# Refining a minibinder against a Uma2 family endonuclease

The binder covers a surface of a Saccharopolyspora Uma2 family endonuclease formed by the N-terminal stretch, a strand rich in hydrophobic side chains and the charged start of a helix. All structures and outcomes here are computed, and no affinity has been measured.

Target: MSLAHAVPAALGPHTVSEWHEMPQPGNGRRLELLAGWLIRSPAPTRRHQRIGDLVRTVLEDTFPENLVVTAAAVDVSTPRRDGLIPDVMLMTHDTDDDPARAEDVLLVVEVWSDGNTARERVEKRHAYATAGIPFLWEITFDATTAELVGQRNDHGRWLELDRLPLGPDPIAVTAAPKPLTLVLT

Starting binder, 64 residues: MIDLDLPYVVDFNENFLVARDKKSGKFYAMIRDEKGNGKVTVYEITDKKELKKYQKLYEKDFLR

Computed backbone of the complex, before any changes:
Amino acid sequence: MSLAHAVPAALGPHTVSEWHEMPQPGNGRRLELLAGWLIRSPAPTRRHQRIGDLVRTVLEDTFPENLVVTAAAVDVSTPRRDGLIPDVMLMTHDTDDDPARAEDVLLVVEVWSDGNTARERVEKRHAYATAGIPFLWEITFDATTAELVGQRNDHGRWLELDRLPLGPDPIAVTAAPKPLTLVLT
Amino acid sequence: MIDLDLPYVVDFNENFLVARDKKSGKFYAMIRDEKGNGKVTVYEITDKKELKKYQKLYEKDFLR
Repeated sequence: MSLAHAVPAALGPHTVSEWHEMPQPGNGRRLELLAGWLIRSPAPTRRHQRIGDLVRTVLEDTFPENLVVTAAAVDVSTPRRDGLIPDVMLMTHDTDDDPARAEDVLLVVEVWSDGNTARERVEKRHAYATAGIPFLWEITFDATTAELVGQRNDHGRWLELDRLPLGPDPIAVTAAPKPLTLVLT
Repeated sequence: MIDLDLPYVVDFNENFLVARDKKSGKFYAMIRDEKGNGKVTVYEITDKKELKKYQKLYEKDFLR
């Protein structure tokens, strides 16, 4: 058996239960399951982390009665084998479930880096929509700019409600359980 | 135990995955039987047209 042929076999297929029992990488990368395949995220930059921290803080301030978690696992496997670790989740209530149940998630926030492939982004969007998650924020950025796209789940499809620059000027985001304001400082 | 130093995944769907091996730089395809038996065929991609496609995807998504 060639060692080169053994490496691809480790990528899958796996179940969500199998994936959840795997150790996560220790360097800020995340191991996710998409359509039964193991997908490893790029290492987060300081700017990626800062954007995530800002979002977490605003969501905690805006929704003090809800749980906000960062880099936590969610089972979105209905109907396929998807186990994801979004950058931020707003939950319906306080829970210790791990992975989180999709029905308990109000909003998923993904902060995309260049290393998140186009295929990965498409597949994650699909997984969140089919799992019934009500809102999705996608944030892209480069060295000097950032953009937030806010979306509402409309019967398994994402309806874009917001496309706003995320920066020093406050923006009003409407794709949320209630409208809120974000500022990237 | 899963090796956390996995190859770079450049494309996939429910039935296939293409990855670039970090050491050799070669591209491999994993193809899953659509009928759901868990059977996977693994082969090295050697077709010049396919290699050009996947090298371009790799450079776009992983080197930029």

Each trial applies one or more swaps to the running best, initially the starting binder, and is compared with it.

## Trial 1: L17Y/D61E/R64K

These swaps are predicted to weaken binding. Beforehand, the binder's strand residue Leu17 rests against target Leu11 and Trp37, its Asp61 meets target Thr117, and its Arg64 grazes target Asp114. The variant cannot be placed reliably. Tyrosine may be too bulky for the hydrophobic site, but no swap is isolated.

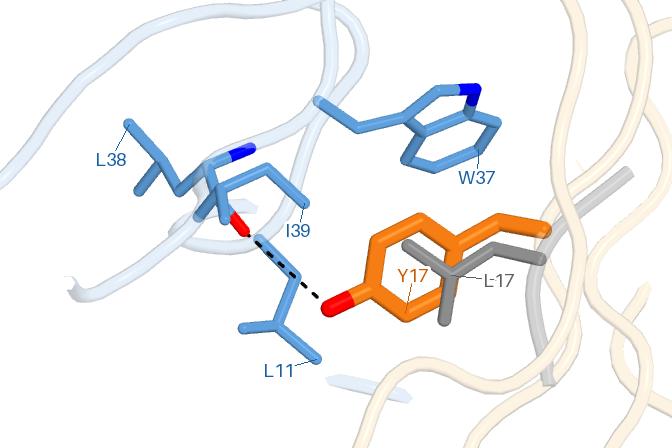
L17Y beside target Leu11, Trp37, Leu38 and Ile39, with the old side chain gray, the new one orange and target residues blue. Each close-up shows one of several predicted models, with close polar atoms joined by dashes; the text counts only contacts that most of the models share.

## Trial 2: M30A

Predicted binding is essentially unchanged. In the binder's third strand, Met30 reaches target Pro8, Ala9 and Trp37, whereas alanine only brushes Trp37. Those contacts appear dispensable, and the swap is not kept.

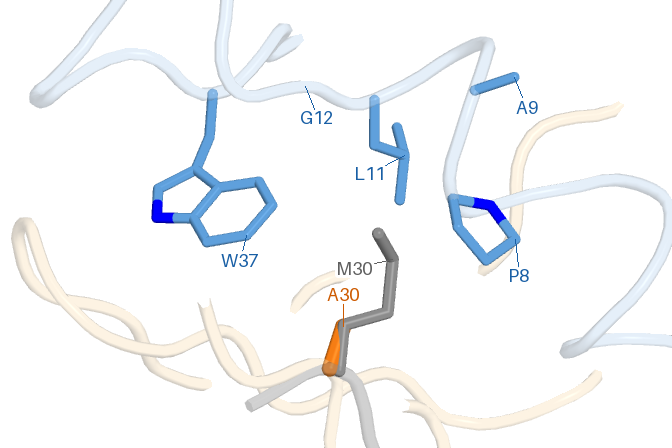
M30A beside target Pro8, Ala9, Leu11 and Trp37.

## Trial 3: M1L

This swap leaves predicted binding about level and is set aside. The binder's Met1 only skims target Pro23 and leucine finds no lasting partner, so little seems at stake.

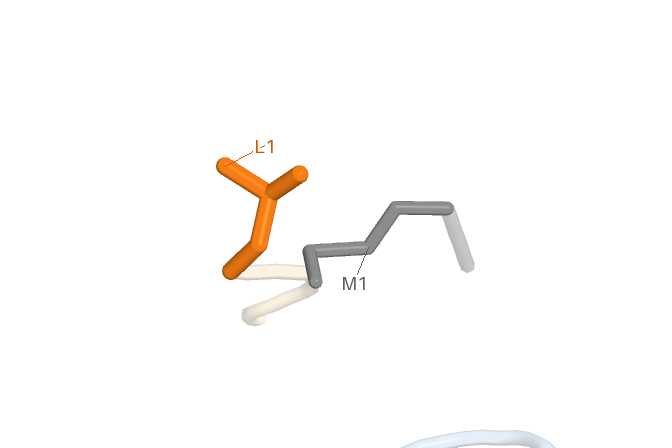
M1L, with the old binder overlaid on the new pose.

## Trial 4: L17G/D21S/Y28T

The variant is predicted to bind more weakly, and its placement is uncertain. In the running best, Leu17 covers target Leu11 and Trp37, Asp21 grazes target Val7, and Tyr28 lies against target Ala4 and Pro8. Shrinking two large strand residues could remove hydrophobic surface, and glycine may also loosen the sheet.

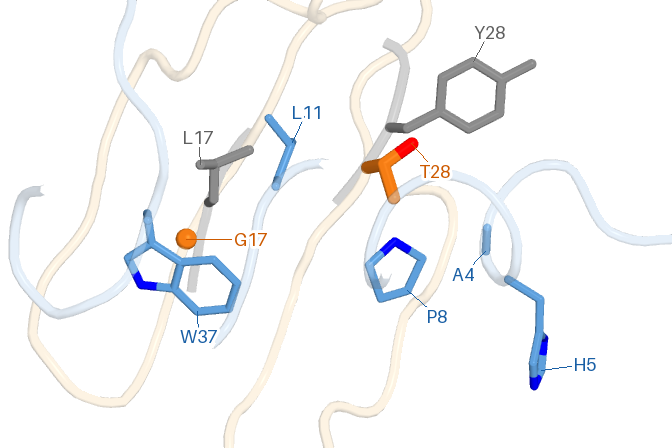
Y28T and L17G beside target Ala4, His5, Pro8, Leu11 and Trp37.

## Trial 5: R32I

Isoleucine is predicted to impair binding severely. The binder's Arg32, in the third strand, makes only glancing contact with target Pro13 and Ala35, yet the variant has no dependable pose. Such light contacts do not explain the loss, though a side chain that branches near the backbone may fit poorly.

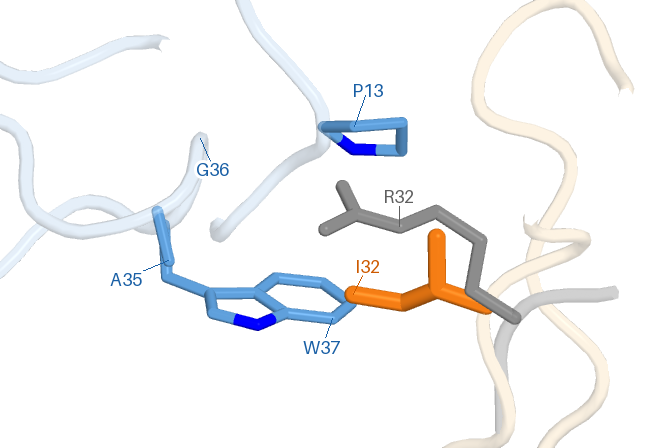
R32I overlaid on the earlier pose, beside target Pro13, Ala35, Gly36 and Trp37.

## Trial 6: P7H

Histidine is predicted to strengthen binding greatly. In the binder's first strand, Pro7 sits against target Val7 and Leu11. His7 instead meets target Ser2 and Leu3 and hydrogen-bonds to the Leu3 backbone, which proline cannot do as a donor.

The pose also shifts, bringing binder Met1 onto target Leu31, Leu38 and Arg40 while some other hydrophobic contacts disappear. The gain may therefore reflect rearrangement as much as the new bond. P7H enters the running best.

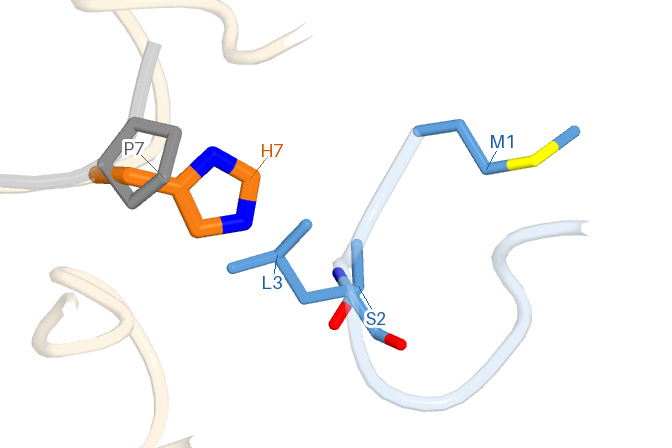
P7H beside target Met1, Ser2 and Leu3, with the old binder overlaid on the new pose.

## Trial 7: L4V/L6S/E34P

This combination is predicted to bind more tightly. In the binder's N-terminal loop, Leu4 contacts target Ile39, Arg40 and Pro42, pairing backbones with Arg40. After another pose shift, Val4 pairs with target Ala9 and nestles against Leu11, Leu31 and Arg40, while binder Ile2 pairs with target Leu11.

Binder Ser6 loses leucine's contact with target Met1, and binder position 34 has no steady partner before or after. The new backbone pairing plausibly helps, but no single swap can take credit. All three are carried forward.

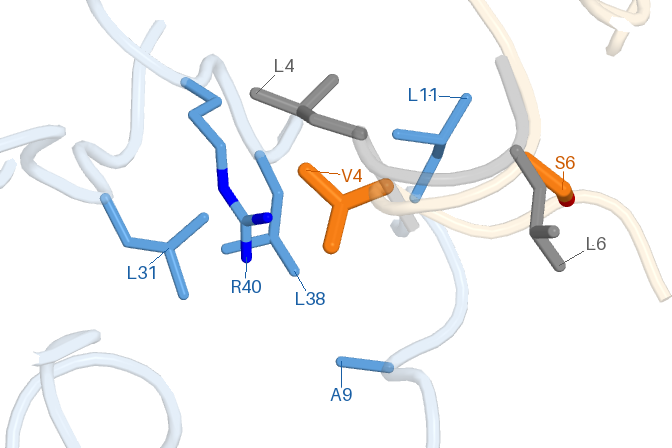
L4V and L6S beside target Ala9, Leu11, Leu31, Leu38 and Arg40, with the old binder overlaid on the new pose.

## Trial 8: F16H

No real change in binding is predicted. Either ring, in the binder's second strand, just brushes target Trp37, so the added polarity probably matters little. Phenylalanine stays.

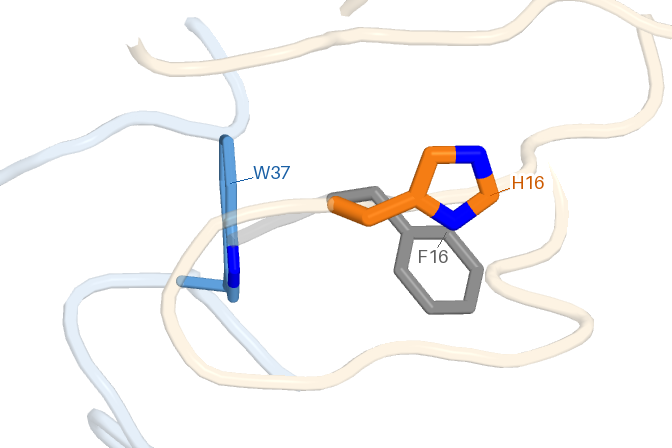
F16H beside target Trp37.

## Trial 9: N13R

Predicted binding holds steady. Like Asn13, the binder's Arg13 keeps a backbone hydrogen bond with target Trp37. It also leans against target Arg119, where the added contact may be offset by repulsion between positive charges. The swap is dropped.

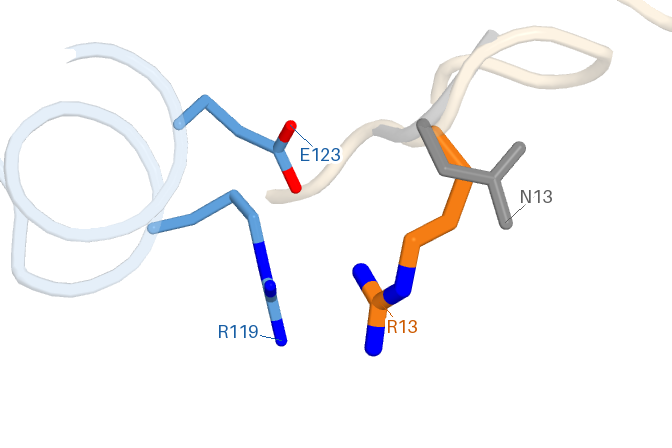
N13R beside target Arg119 and Glu123.

## Trial 10: M1G

Glycine makes little difference to predicted binding and is not adopted. The binder loses Met1's contacts with target Pro8 and Ala10, while its Asp5 moves against Pro8, perhaps compensating.

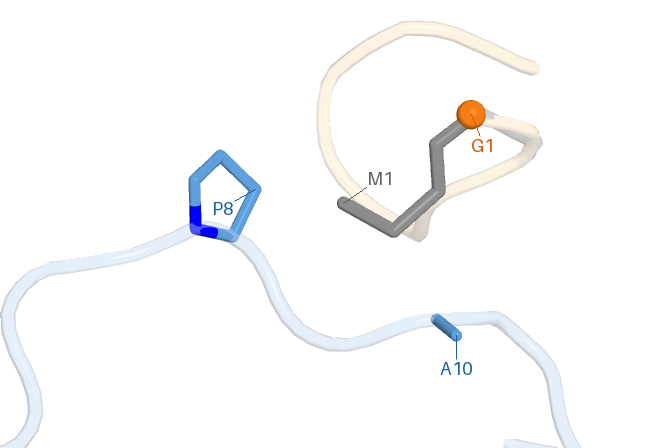
M1G beside target Pro8 and Ala10.

## Trial 11: F62L

The binder is predicted to bind more weakly with leucine. Its helix residue Phe62 rests on target Thr117, a contact that Leu62 does not sustain and binder Arg64 takes up. The larger aromatic ring may fill this edge better or support the binder's own fold.

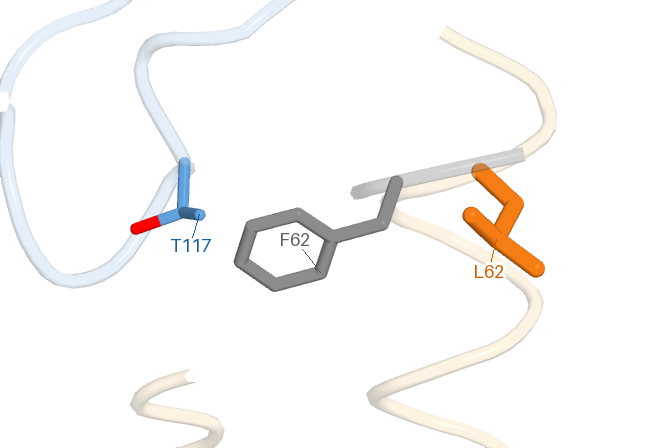
F62L beside target Thr117.

## Trial 12: V4K

Predicted binding is comparable. Binder Val4 pairs with target Ala9 and touches Leu11, Leu31 and Arg40. In a shifted pose, Lys4 lies along target Ile39 to Ser41, pairs backbones with Arg40, hydrogen-bonds to the Gly115 backbone and forms a salt bridge with Glu120.

Binder Ile2 meanwhile switches its backbone partner from target Leu11 to Leu38. One set of interactions seems to replace another of similar worth, and valine remains.

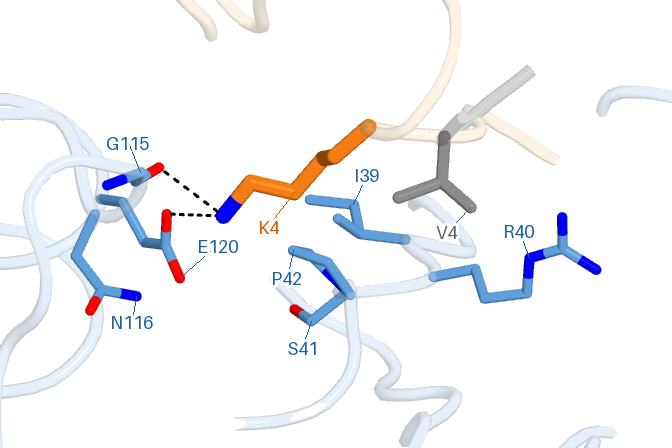
V4K beside target Ile39 to Pro42, Gly115, Asn116 and Glu120, with the old binder overlaid on the new pose.

## Trial 13: D3S/F12Y/E14Y

Together these are predicted to weaken binding sharply, leaving no trustworthy pose. In the running best, Asp3 touches target Pro8 and Glu14 skims target Ala35, Trp37 and Arg80. The binder's Phe12 is enclosed by target Leu34, Trp37, Ile39, Arg119, Glu120 and Glu123.

A tyrosine hydroxyl could crowd that pocket. Removing two negative charges might also hurt near the target's arginines, and the effects cannot be separated.

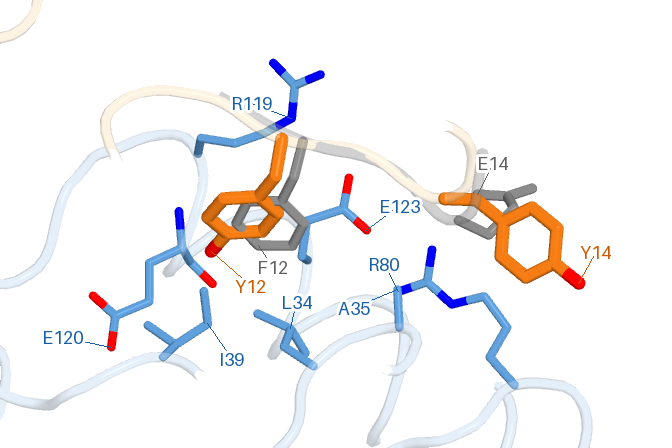
F12Y and E14Y beside target Leu34, Ala35, Ile39, Arg80, Arg119, Glu120 and Glu123.

## Trial 14: R32M

Methionine is predicted to improve binding. By now the binder's Arg32 rests on target Pro13, close to the similarly charged Arg81. Met32 keeps Pro13, adds target Trp37 and removes that likely repulsion.

Isoleucine's result in trial 5, although on an earlier design, suggests that a long, flexible shape matters as well as hydrophobicity. R32M joins the running best.

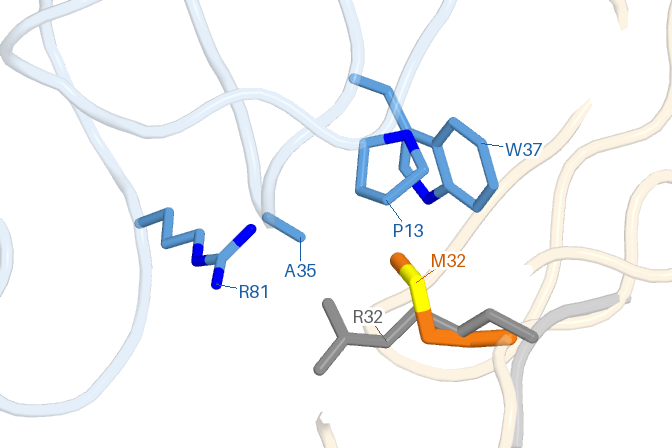
R32M beside target Pro13, Ala35, Trp37 and Arg81.

## Trial 15: A29I

The prediction for binding hardly moves. Neither side chain at this position in the binder's third strand holds a target contact, so alanine stays.

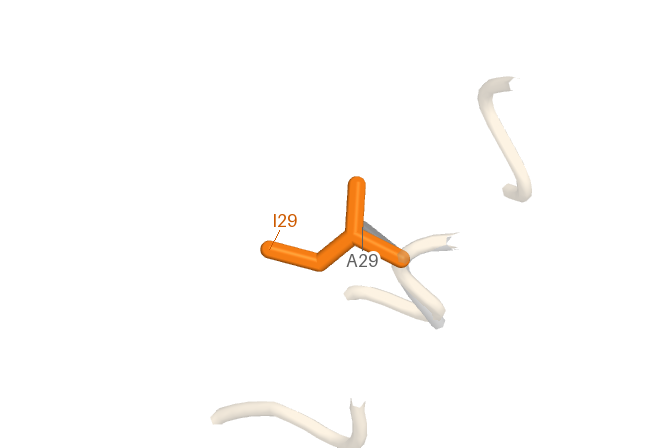
A29I, with no target residue close enough to draw.

## Trial 16: E50L/L57I/Y58F

These swaps are predicted to be neutral for binding and are not kept. All lie in the binder's helix, without steady target contact before or after.

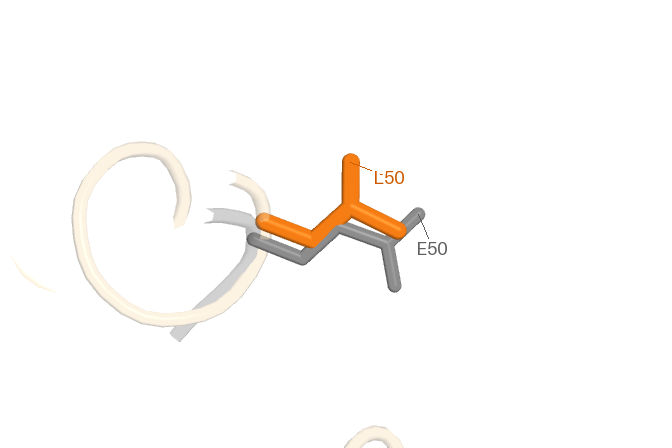
E50L, with no target residue close enough to draw.

## Trial 17: D61N

Binding is predicted to stay much the same, and the swap is left out. The binder's Asp61 and Asn61 both touch target Thr117, so the charge seems unnecessary. Binder Phe62 loses its Thr117 contact here, suggesting that this contact alone does not explain trial 11.

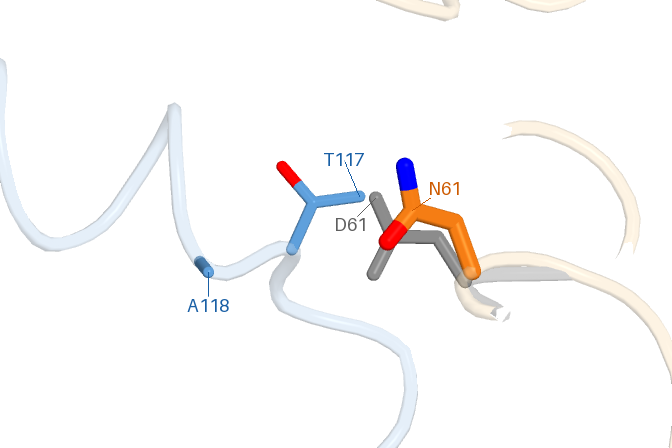
D61N beside target Thr117 and Ala118.

## Trial 18: D3T/L17K/K22I

This set is predicted to impair binding heavily, and no reliable pose emerges. Previously, binder Asp3 grazes target Ala9 to Leu11, binder Leu17 covers target Leu11 and Trp37, and binder Lys22 sits near the positive target Arg40. Putting lysine into the hydrophobic site could outweigh any relief of repulsion, although no swap is isolated.

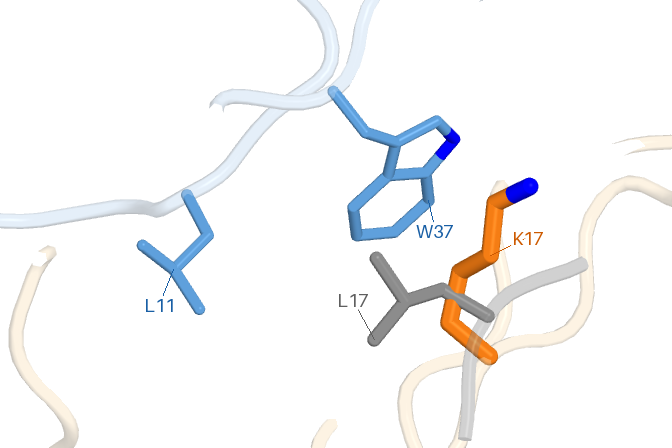
L17K beside target Leu11 and Trp37.

## The best design

The best design comes from trial 14 and carries L4V/L6S/P7H/R32M/E34P. It is predicted to bind far more tightly than the start, with a confidently modelled interface.

Final binder: MIDVDSHYVVDFNENFLVARDKKSGKFYAMIMDPKGNGKVTVYEITDKKELKKYQKLYEKDFLR

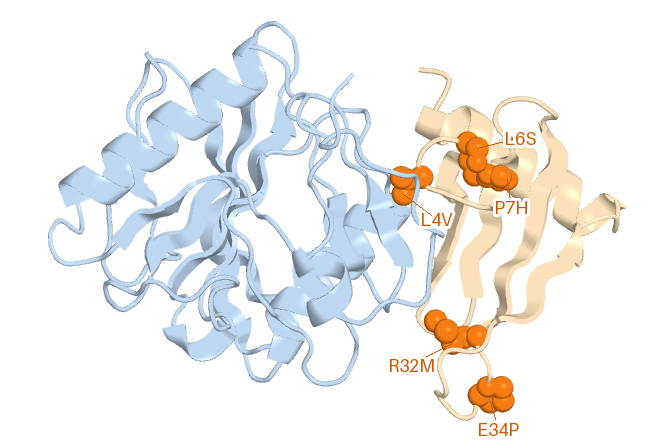
The final complex, with the target pale blue, the binder pale orange and side chains that differ from the start as orange spheres.

## What this target wants

The predictions favor hydrophobic cover over target Leu11, Pro13, Trp37 and Ile39. Binder Phe12 fills the pocket between the target's strand and helix, while Val9, Leu17 and a flexible, uncharged Met32 extend that cover.

Polar contacts frame this core. Binder Asp5 and Asp11 form salt bridges with target Arg40 and Arg119, and hydrogen bonds involving backbone link binder Ile2, Val4 and Asn13 to target Leu11, Arg40 and Trp37, respectively.

The predictions also favor keeping binder Phe62 and choosing His7 over proline, though histidine's early contacts are not evident in the final model. Binder positions 1, 16, 29, 30 and 61 tolerate the swaps tried.

They argue against isoleucine at binder position 32, arginine there beside target Arg81, and leucine at binder position 62. Replacing the binder's Phe12 or Leu17 also looks risky, although those swaps were only tried alongside others.